# Substitutions in a minibinder against a DUF2383 protein

The target is a DUF2383 domain-containing protein from Alteromonadaceae.

Target sequence: MSNTGKCAIKMFKDLFNQGAELYQTAQQSNQQPQQRACLRVLRAEKLRALRLMEAESNSGHDYALTEQVKDQFQSMLEHYPSIRHVRDFIEIEQRLLASLKENLTSLTPSPLSLNLRTITTRHQQCLEKLSRELASQPDK

Starting binder sequence: MTEEQLKEFFRGATLDSRDLFNELVAEYKSVKASKKDQKQYKDNLEVFKEEIISMAKNYAGMTDEEVEELGLEI

Predicted starting complex, target first:
């Protein structure tokens, strides 16, 4: 499992890169300024998470994703292209957050776990703020 | 969101990230780890600090003085 732990980091990077590209594309095609702004925020968070993951490049720490988390990530990858509304993106990101939190419960303290906790907490704070913004300005 | 609303959003995110950063620094200083891991912890926190500064300046529109007042120190 130690070699597949590097696979887990690769899956995170692949997922976050794909999300960033999706939000860039969706941002360019979305006609509503409020939704474009939310997509910019979502993309920015993905890019910050990727930069934090790059700091982990030669740590030697790794971990294996549970089959449940792998299935959730794969499901998210399959759903990204079909999503049309920012609220649906928020829902997908909340499922990603739940998967990240579940993954963290199995990690021993390490520099990697610090980065994942940072990413997870930042992601949660971002989604809470976006959800409040959307509730105060209903979309059409 | 307007550009003004986006700046306010990122200002709040910057302050939340500062609070998290301070919690993680305190935890890092209490951790017992190998010399290699201690360096990696510090390197990871330095990257987080740089990300907070980048967000503060580039998205929240904070001045150098406002960023300094965040007190981001390891």

All structures and outcomes here are computed predictions about the binding interface, not measurements.

## Mutant 1: N44Y and F48Y

The sequence containing N44Y and F48Y is predicted to bind far more loosely than the starting binder, our first incumbent. In binder helix 2, N44 hydrogen-bonds to target E56, N115 and the P111 backbone, while F48 rests against target T118 and R122. The mutant has no reliable bound model. The larger side chains may crowd these sites, but their effects cannot be separated.

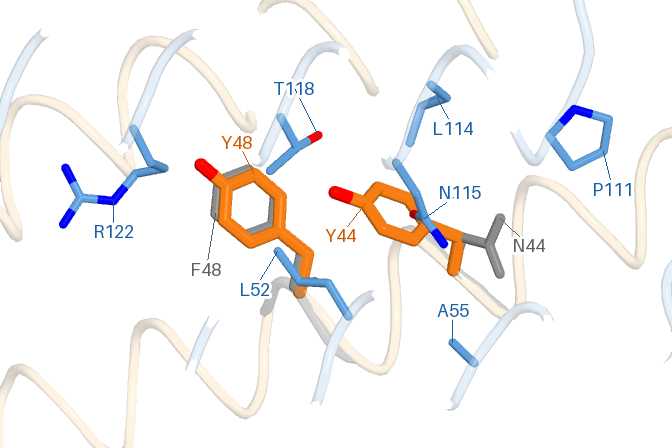
N44Y and F48Y overlaid on the earlier pose, with old side chains gray, new ones orange and target residues, including P111, N115, T118 and R122, blue. Dashes in these pictures mark polar contacts in a single prediction; the text counts only contacts that most of the models share.

## Mutant 2: K36T

Checked in silico, K36T looks like a downgrade. Neither lysine nor threonine at this helix 2 position keeps steady contact with the target. The modelled binder adopts a different pose, but local contacts do not explain the loss.

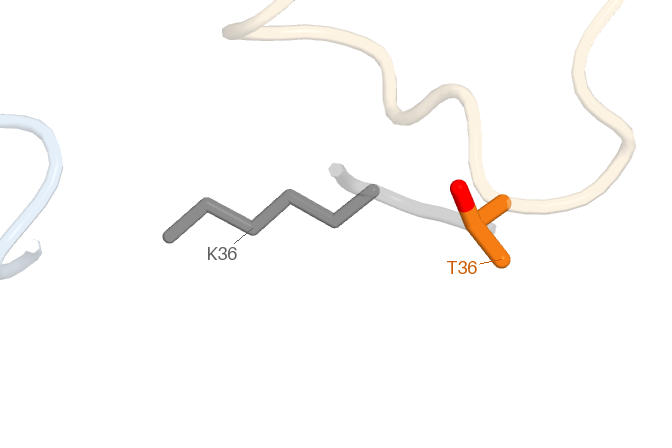
K36T, with the old binder overlaid on the new pose and no target residue near enough to draw.

## Mutant 3: L20S

L20S greatly weakens predicted binding. L20, in binder helix 1, lies against target T118 and T121, and with serine there the binder cannot be placed confidently. A small polar side chain probably fails to cover the threonine methyl groups as leucine can.

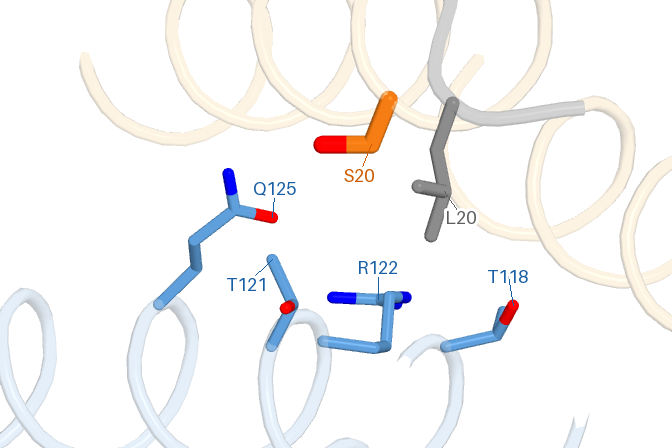
L20S beside target T118, T121, R122 and Q125.

## Mutant 4: F10L

Predicted affinity after F10L is sharply reduced. F10 in helix 1 packs against target V41, and the mutant yields no trustworthy pose. Since leucine is also hydrophobic, the size or flat shape of the ring seems to matter.

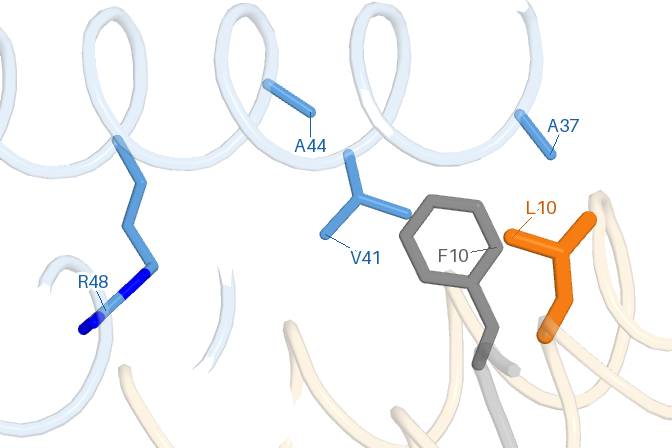
F10L beside target A37, V41, A44 and R48.

## Mutant 5: S17D and V47E

With S17D and V47E, the binder is expected to hold the target much more loosely. S17 in helix 1 only grazes target R122, whereas V47 in helix 2 sits against target R51 and L52. The mutant's placement is uncertain. Burying a carboxylate beside a leucine could be costly despite the nearby arginines, though either substitution may be responsible.

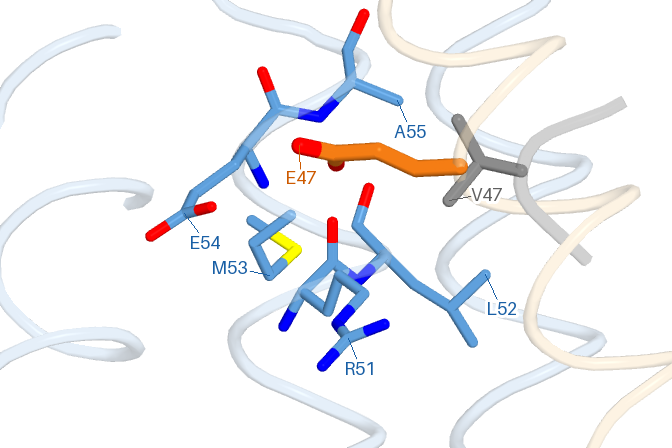
V47E overlaid on the earlier pose, near target R51, L52 and A55.

## Mutant 6: Y41W

In silico, Y41W looks like a major downgrade. Y41 in helix 2 fits against target S110, P111 and L114 and hydrogen-bonds to the S110 backbone. Tryptophan is bulkier and lacks the hydroxyl, which may be why no convincing complex emerges. The starting binder remains the incumbent.

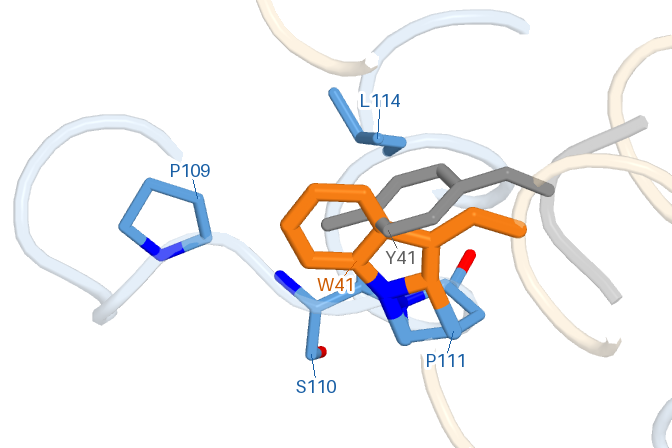
Y41W beside target P109, S110, P111 and L114.

## Mutant 7: S54D

S54D improves predicted binding. S54 in helix 2 has no stable target contact, but aspartate forms salt bridges with target R48 and R51. Binder E51 also gains a salt bridge and a backbone hydrogen bond with target R48, and binder F9 now meets target E133. Matching negative charge to this arginine patch plausibly explains the gain. This mutant becomes the incumbent.

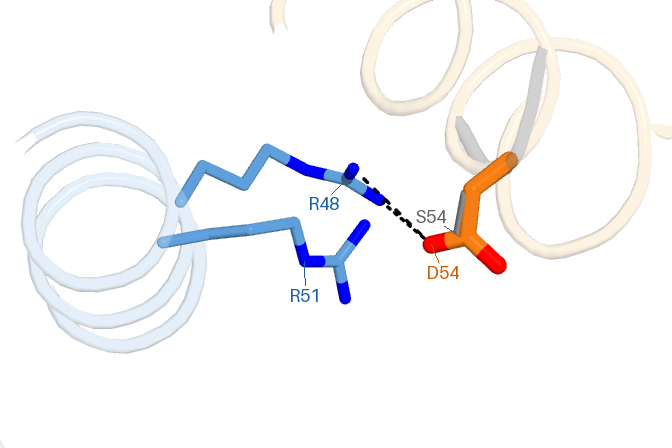
S54D beside target R48 and R51.

## Mutant 8: D43K and E51D

Computed affinity after D43K and E51D, both in helix 2, is improved. D43 has no lasting target contact, and K43 only brushes target A55. Binder D51 keeps the glutamate's links to target R48 and adds salt bridges with target R51 and R122. Elsewhere, binder F9 and Y59 lose their packing against target E133 and R48, respectively.

The shorter acid may sit better among the arginines, although neither substitution is tested alone. Both join S54D in the incumbent.

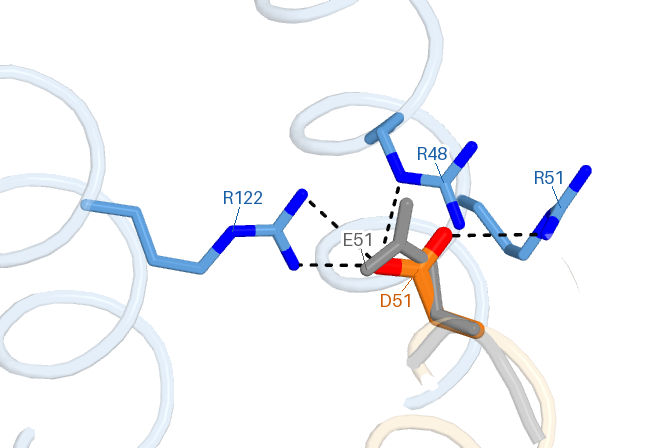
E51D beside target R48, R51 and R122.

## Mutant 9: K43L

The sequence containing K43L is predicted to bind about as tightly as the incumbent. Leucine loses the lysine's faint contact with target A55, so neither that contact nor the positive charge appears essential. The incumbent keeps K43.

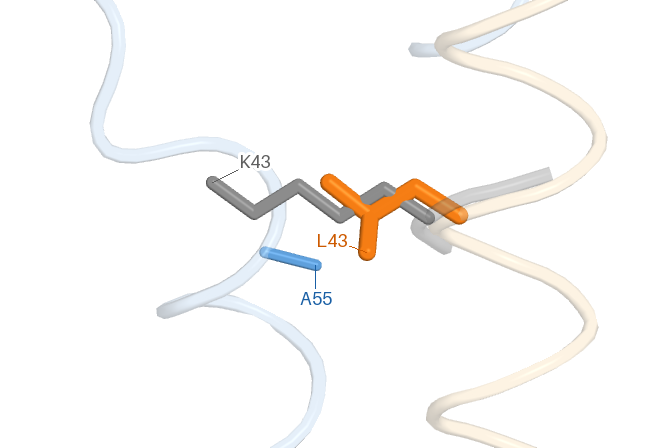
K43L beside target A55.

## Mutant 10: L20Q

Checked computationally, L20Q looks like a step down. Glutamine still lies against target T118 and hydrogen-bonds to its backbone, but gives up the leucine's contact with target T121. Binder E27 gains packing with target L114. In helix 2, however, Y41 loses its hydrogen bond to target S110, and N44 and L45 lose packing with target N115 and L114, respectively. Together with L20S, this suggests that the site prefers a sizeable nonpolar side chain.

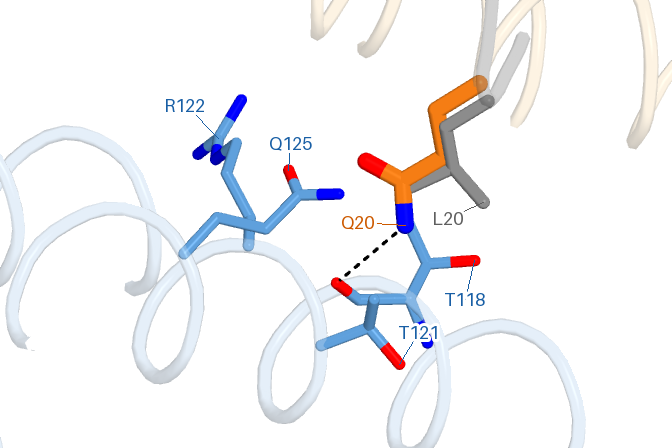
L20Q beside target T118, T121, R122 and Q125.

## Mutant 11: L6Q and D16M

L6Q and D16M, both in helix 1, together weaken modelled binding severely. Where L6 packs against target A37, glutamine only skims target A37 and R40. M16 touches target Q125, as the aspartate does. Binder F9 gains contact with target C126, but binder M1, E3 and L45 lose their respective contacts with target E133, R40 and L114. The start of helix 1 may be loosening, though the blame cannot be assigned to one substitution.

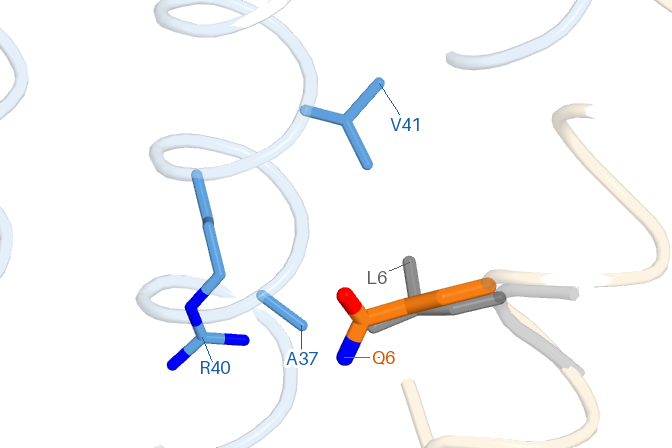
L6Q beside target A37, R40 and V41.

## Mutant 12: Y59E

Predicted affinity after Y59E is improved. At this helix 2 position, tyrosine rests on target A44, whereas glutamate forms salt bridges with target R40 and R48. Binder S17 also gains a hydrogen bond to target R122. Pairing with the flanking arginines appears to be worth more than covering the small alanine. Y59E is carried into the incumbent.

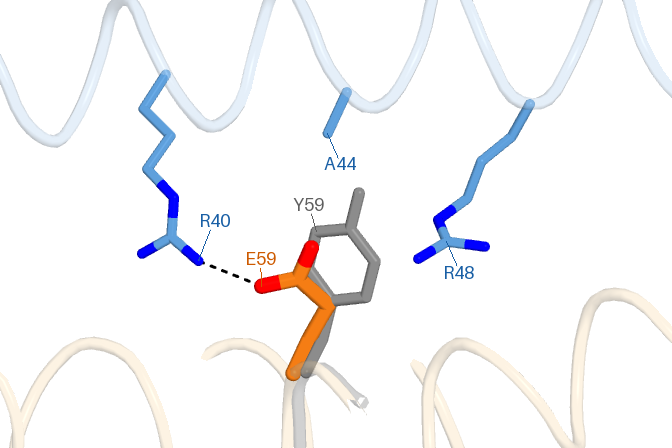
Y59E beside target R40, A44 and R48.

## Mutant 13: D16R and V47D

The sequence containing D16R and V47D is predicted to bind far more loosely. In the incumbent, D16 touches target Q125 and forms a salt bridge with target K129, while V47 lies against target R51, L52 and A55. The mutant has no dependable pose. Arginine could repel the lysine, and aspartate puts charge into a nonpolar contact. As in mutant 5, the effect of an acid at binder position 47 is not isolated.

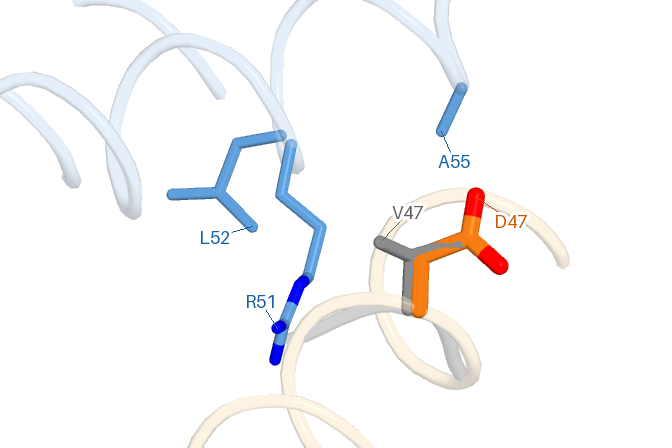
V47D overlaid on the earlier pose, near target R51, L52 and A55.

## Mutant 14: D16S

In silico, D16S looks like a downgrade. Serine loses the salt bridge with target K129 and scarcely reaches target Q125. Binder S17 also loses its hydrogen bond to target R122, and binder L45 its contact with target L114. The aspartate's charge probably helps hold this part of helix 1 in place.

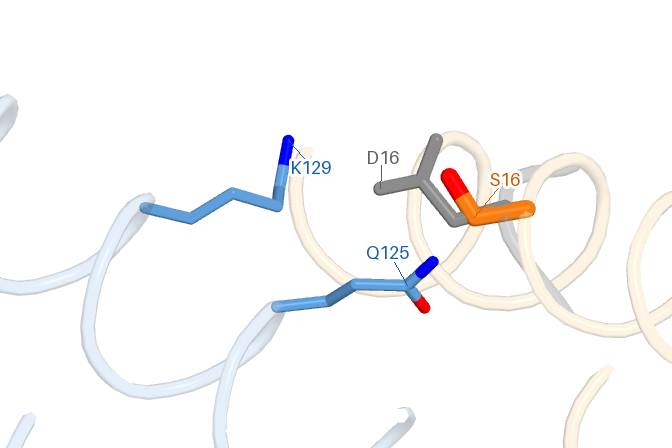
D16S beside target Q125 and K129.

## Mutant 15: Q5E and K32N

Q5E and K32N together have essentially no effect on predicted binding. Q5 in helix 1 has a marginal contact with target Q137 that glutamate lacks, and binder loop position 32 makes no steady contact with either side chain. Both positions seem peripheral, and neither substitution is kept.

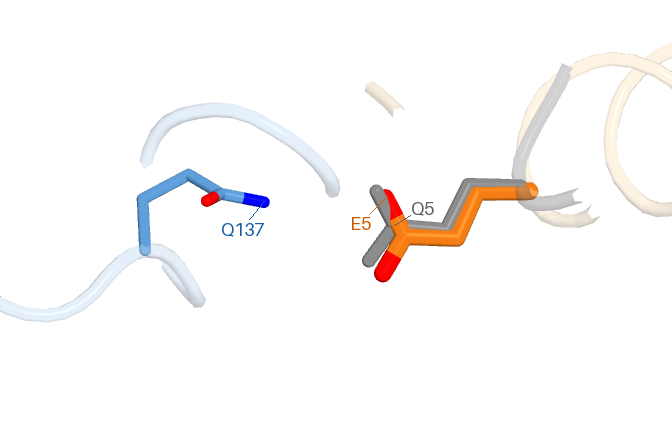
Q5E beside target Q137.

## Mutant 16: A13M

Computed affinity after A13M is about unchanged. A13 in helix 1 hardly reaches target K129, while methionine extends to target Q125, C126 and K129. The added packing brings no clear benefit, perhaps because ordering a flexible side chain has its own cost. The incumbent keeps alanine.

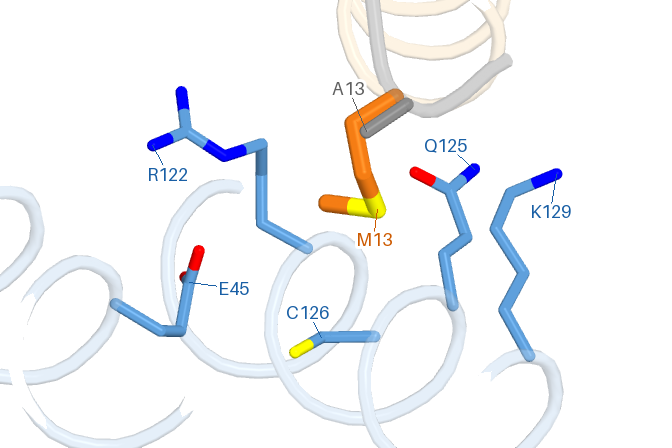
A13M beside target E45, R122, Q125, C126 and K129.

## Mutant 17: D54S

The sequence containing the reversion D54S is expected to bind with much the same tightness. Serine gives up the salt bridges with target R48 and R51 that accompany the gain in mutant 7. The background now differs, however: binder D51 pairs with both arginines and binder E59 with target R48, which may make the aspartate redundant. With no gain from reverting, the incumbent retains D54.

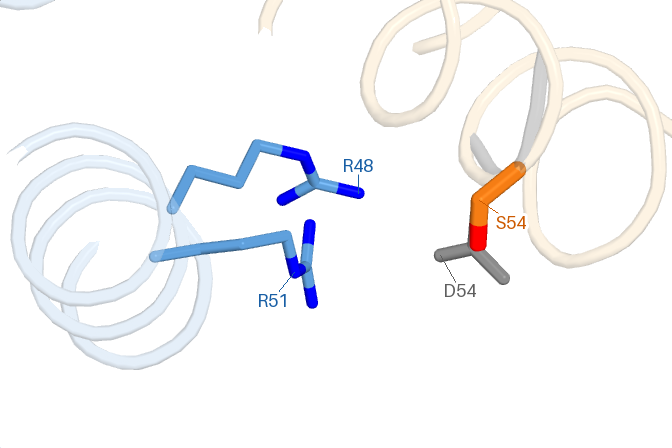
D54S beside target R48 and R51.

## Mutant 18: K36S

Checked in silico, K36S looks like a wash and is not kept. Binder K36 now grazes target S59, and serine makes no steady contact. Lysine seems dispensable here, so the loss with K36T may reflect threonine itself or the earlier background.

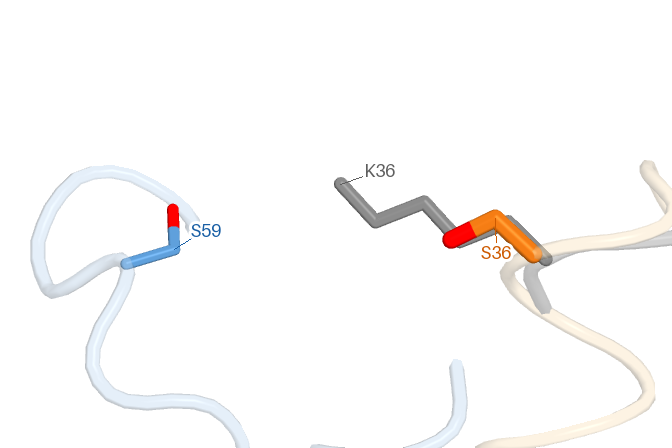
K36S beside target S59.

## Mutant 19: L6K

L6K weakens predicted binding. It replaces the leucine's packing against target A37 with a positive charge close to target R40. Binder E59 loses its salt bridge to that arginine, and binder L45 and D51 lose packing with target L114 and R51, respectively. Charge repulsion and the missing nonpolar contact probably both contribute. The incumbent keeps L6.

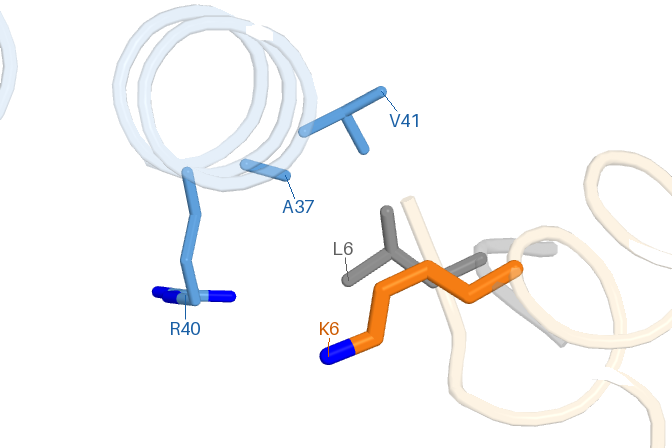
L6K beside target A37, R40 and V41.

## What the target wants from a binder

The best design overall is mutant 12, which carries D43K, E51D, S54D and Y59E. Its interface is modelled with confidence, and it is predicted to bind far better than the starting binder.

Final sequence: MTEEQLKEFFRGATLDSRDLFNELVAEYKSVKASKKDQKQYKKNLEVFKEDIIDMAKNEAGMTDEEVEELGLEI

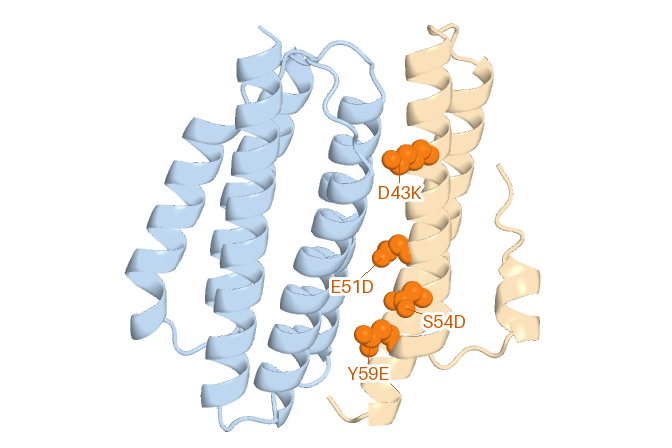
The final complex, with the target pale blue, the binder pale orange and side chains that differ from the start as orange spheres.

The predictions favor acidic side chains at binder positions 51, 54 and 59, facing the patch formed by target R40, R48, R51 and R122. Their benefits appear to overlap, since D54 matters little once D51 and E59 are present. They also favor aspartate at position 16, opposite target K129.

Along helix 1, the predictions favor nonpolar side chains of suitable shape: L6 against target A37, the F10 ring against target V41, and L20 against target T118 and T121. In helix 2 they favor tyrosine at position 41, which combines packing with a hydrogen bond to the target backbone. Small polar N44, nonpolar V47 and aromatic F48 also look worth preserving, although that evidence comes only from double mutants.

The changes to avoid, by these predictions, are polar or charged replacements at the nonpolar contacts, positive charge beside target R40, and seemingly conservative swaps that alter the shape of binder F10 or Y41.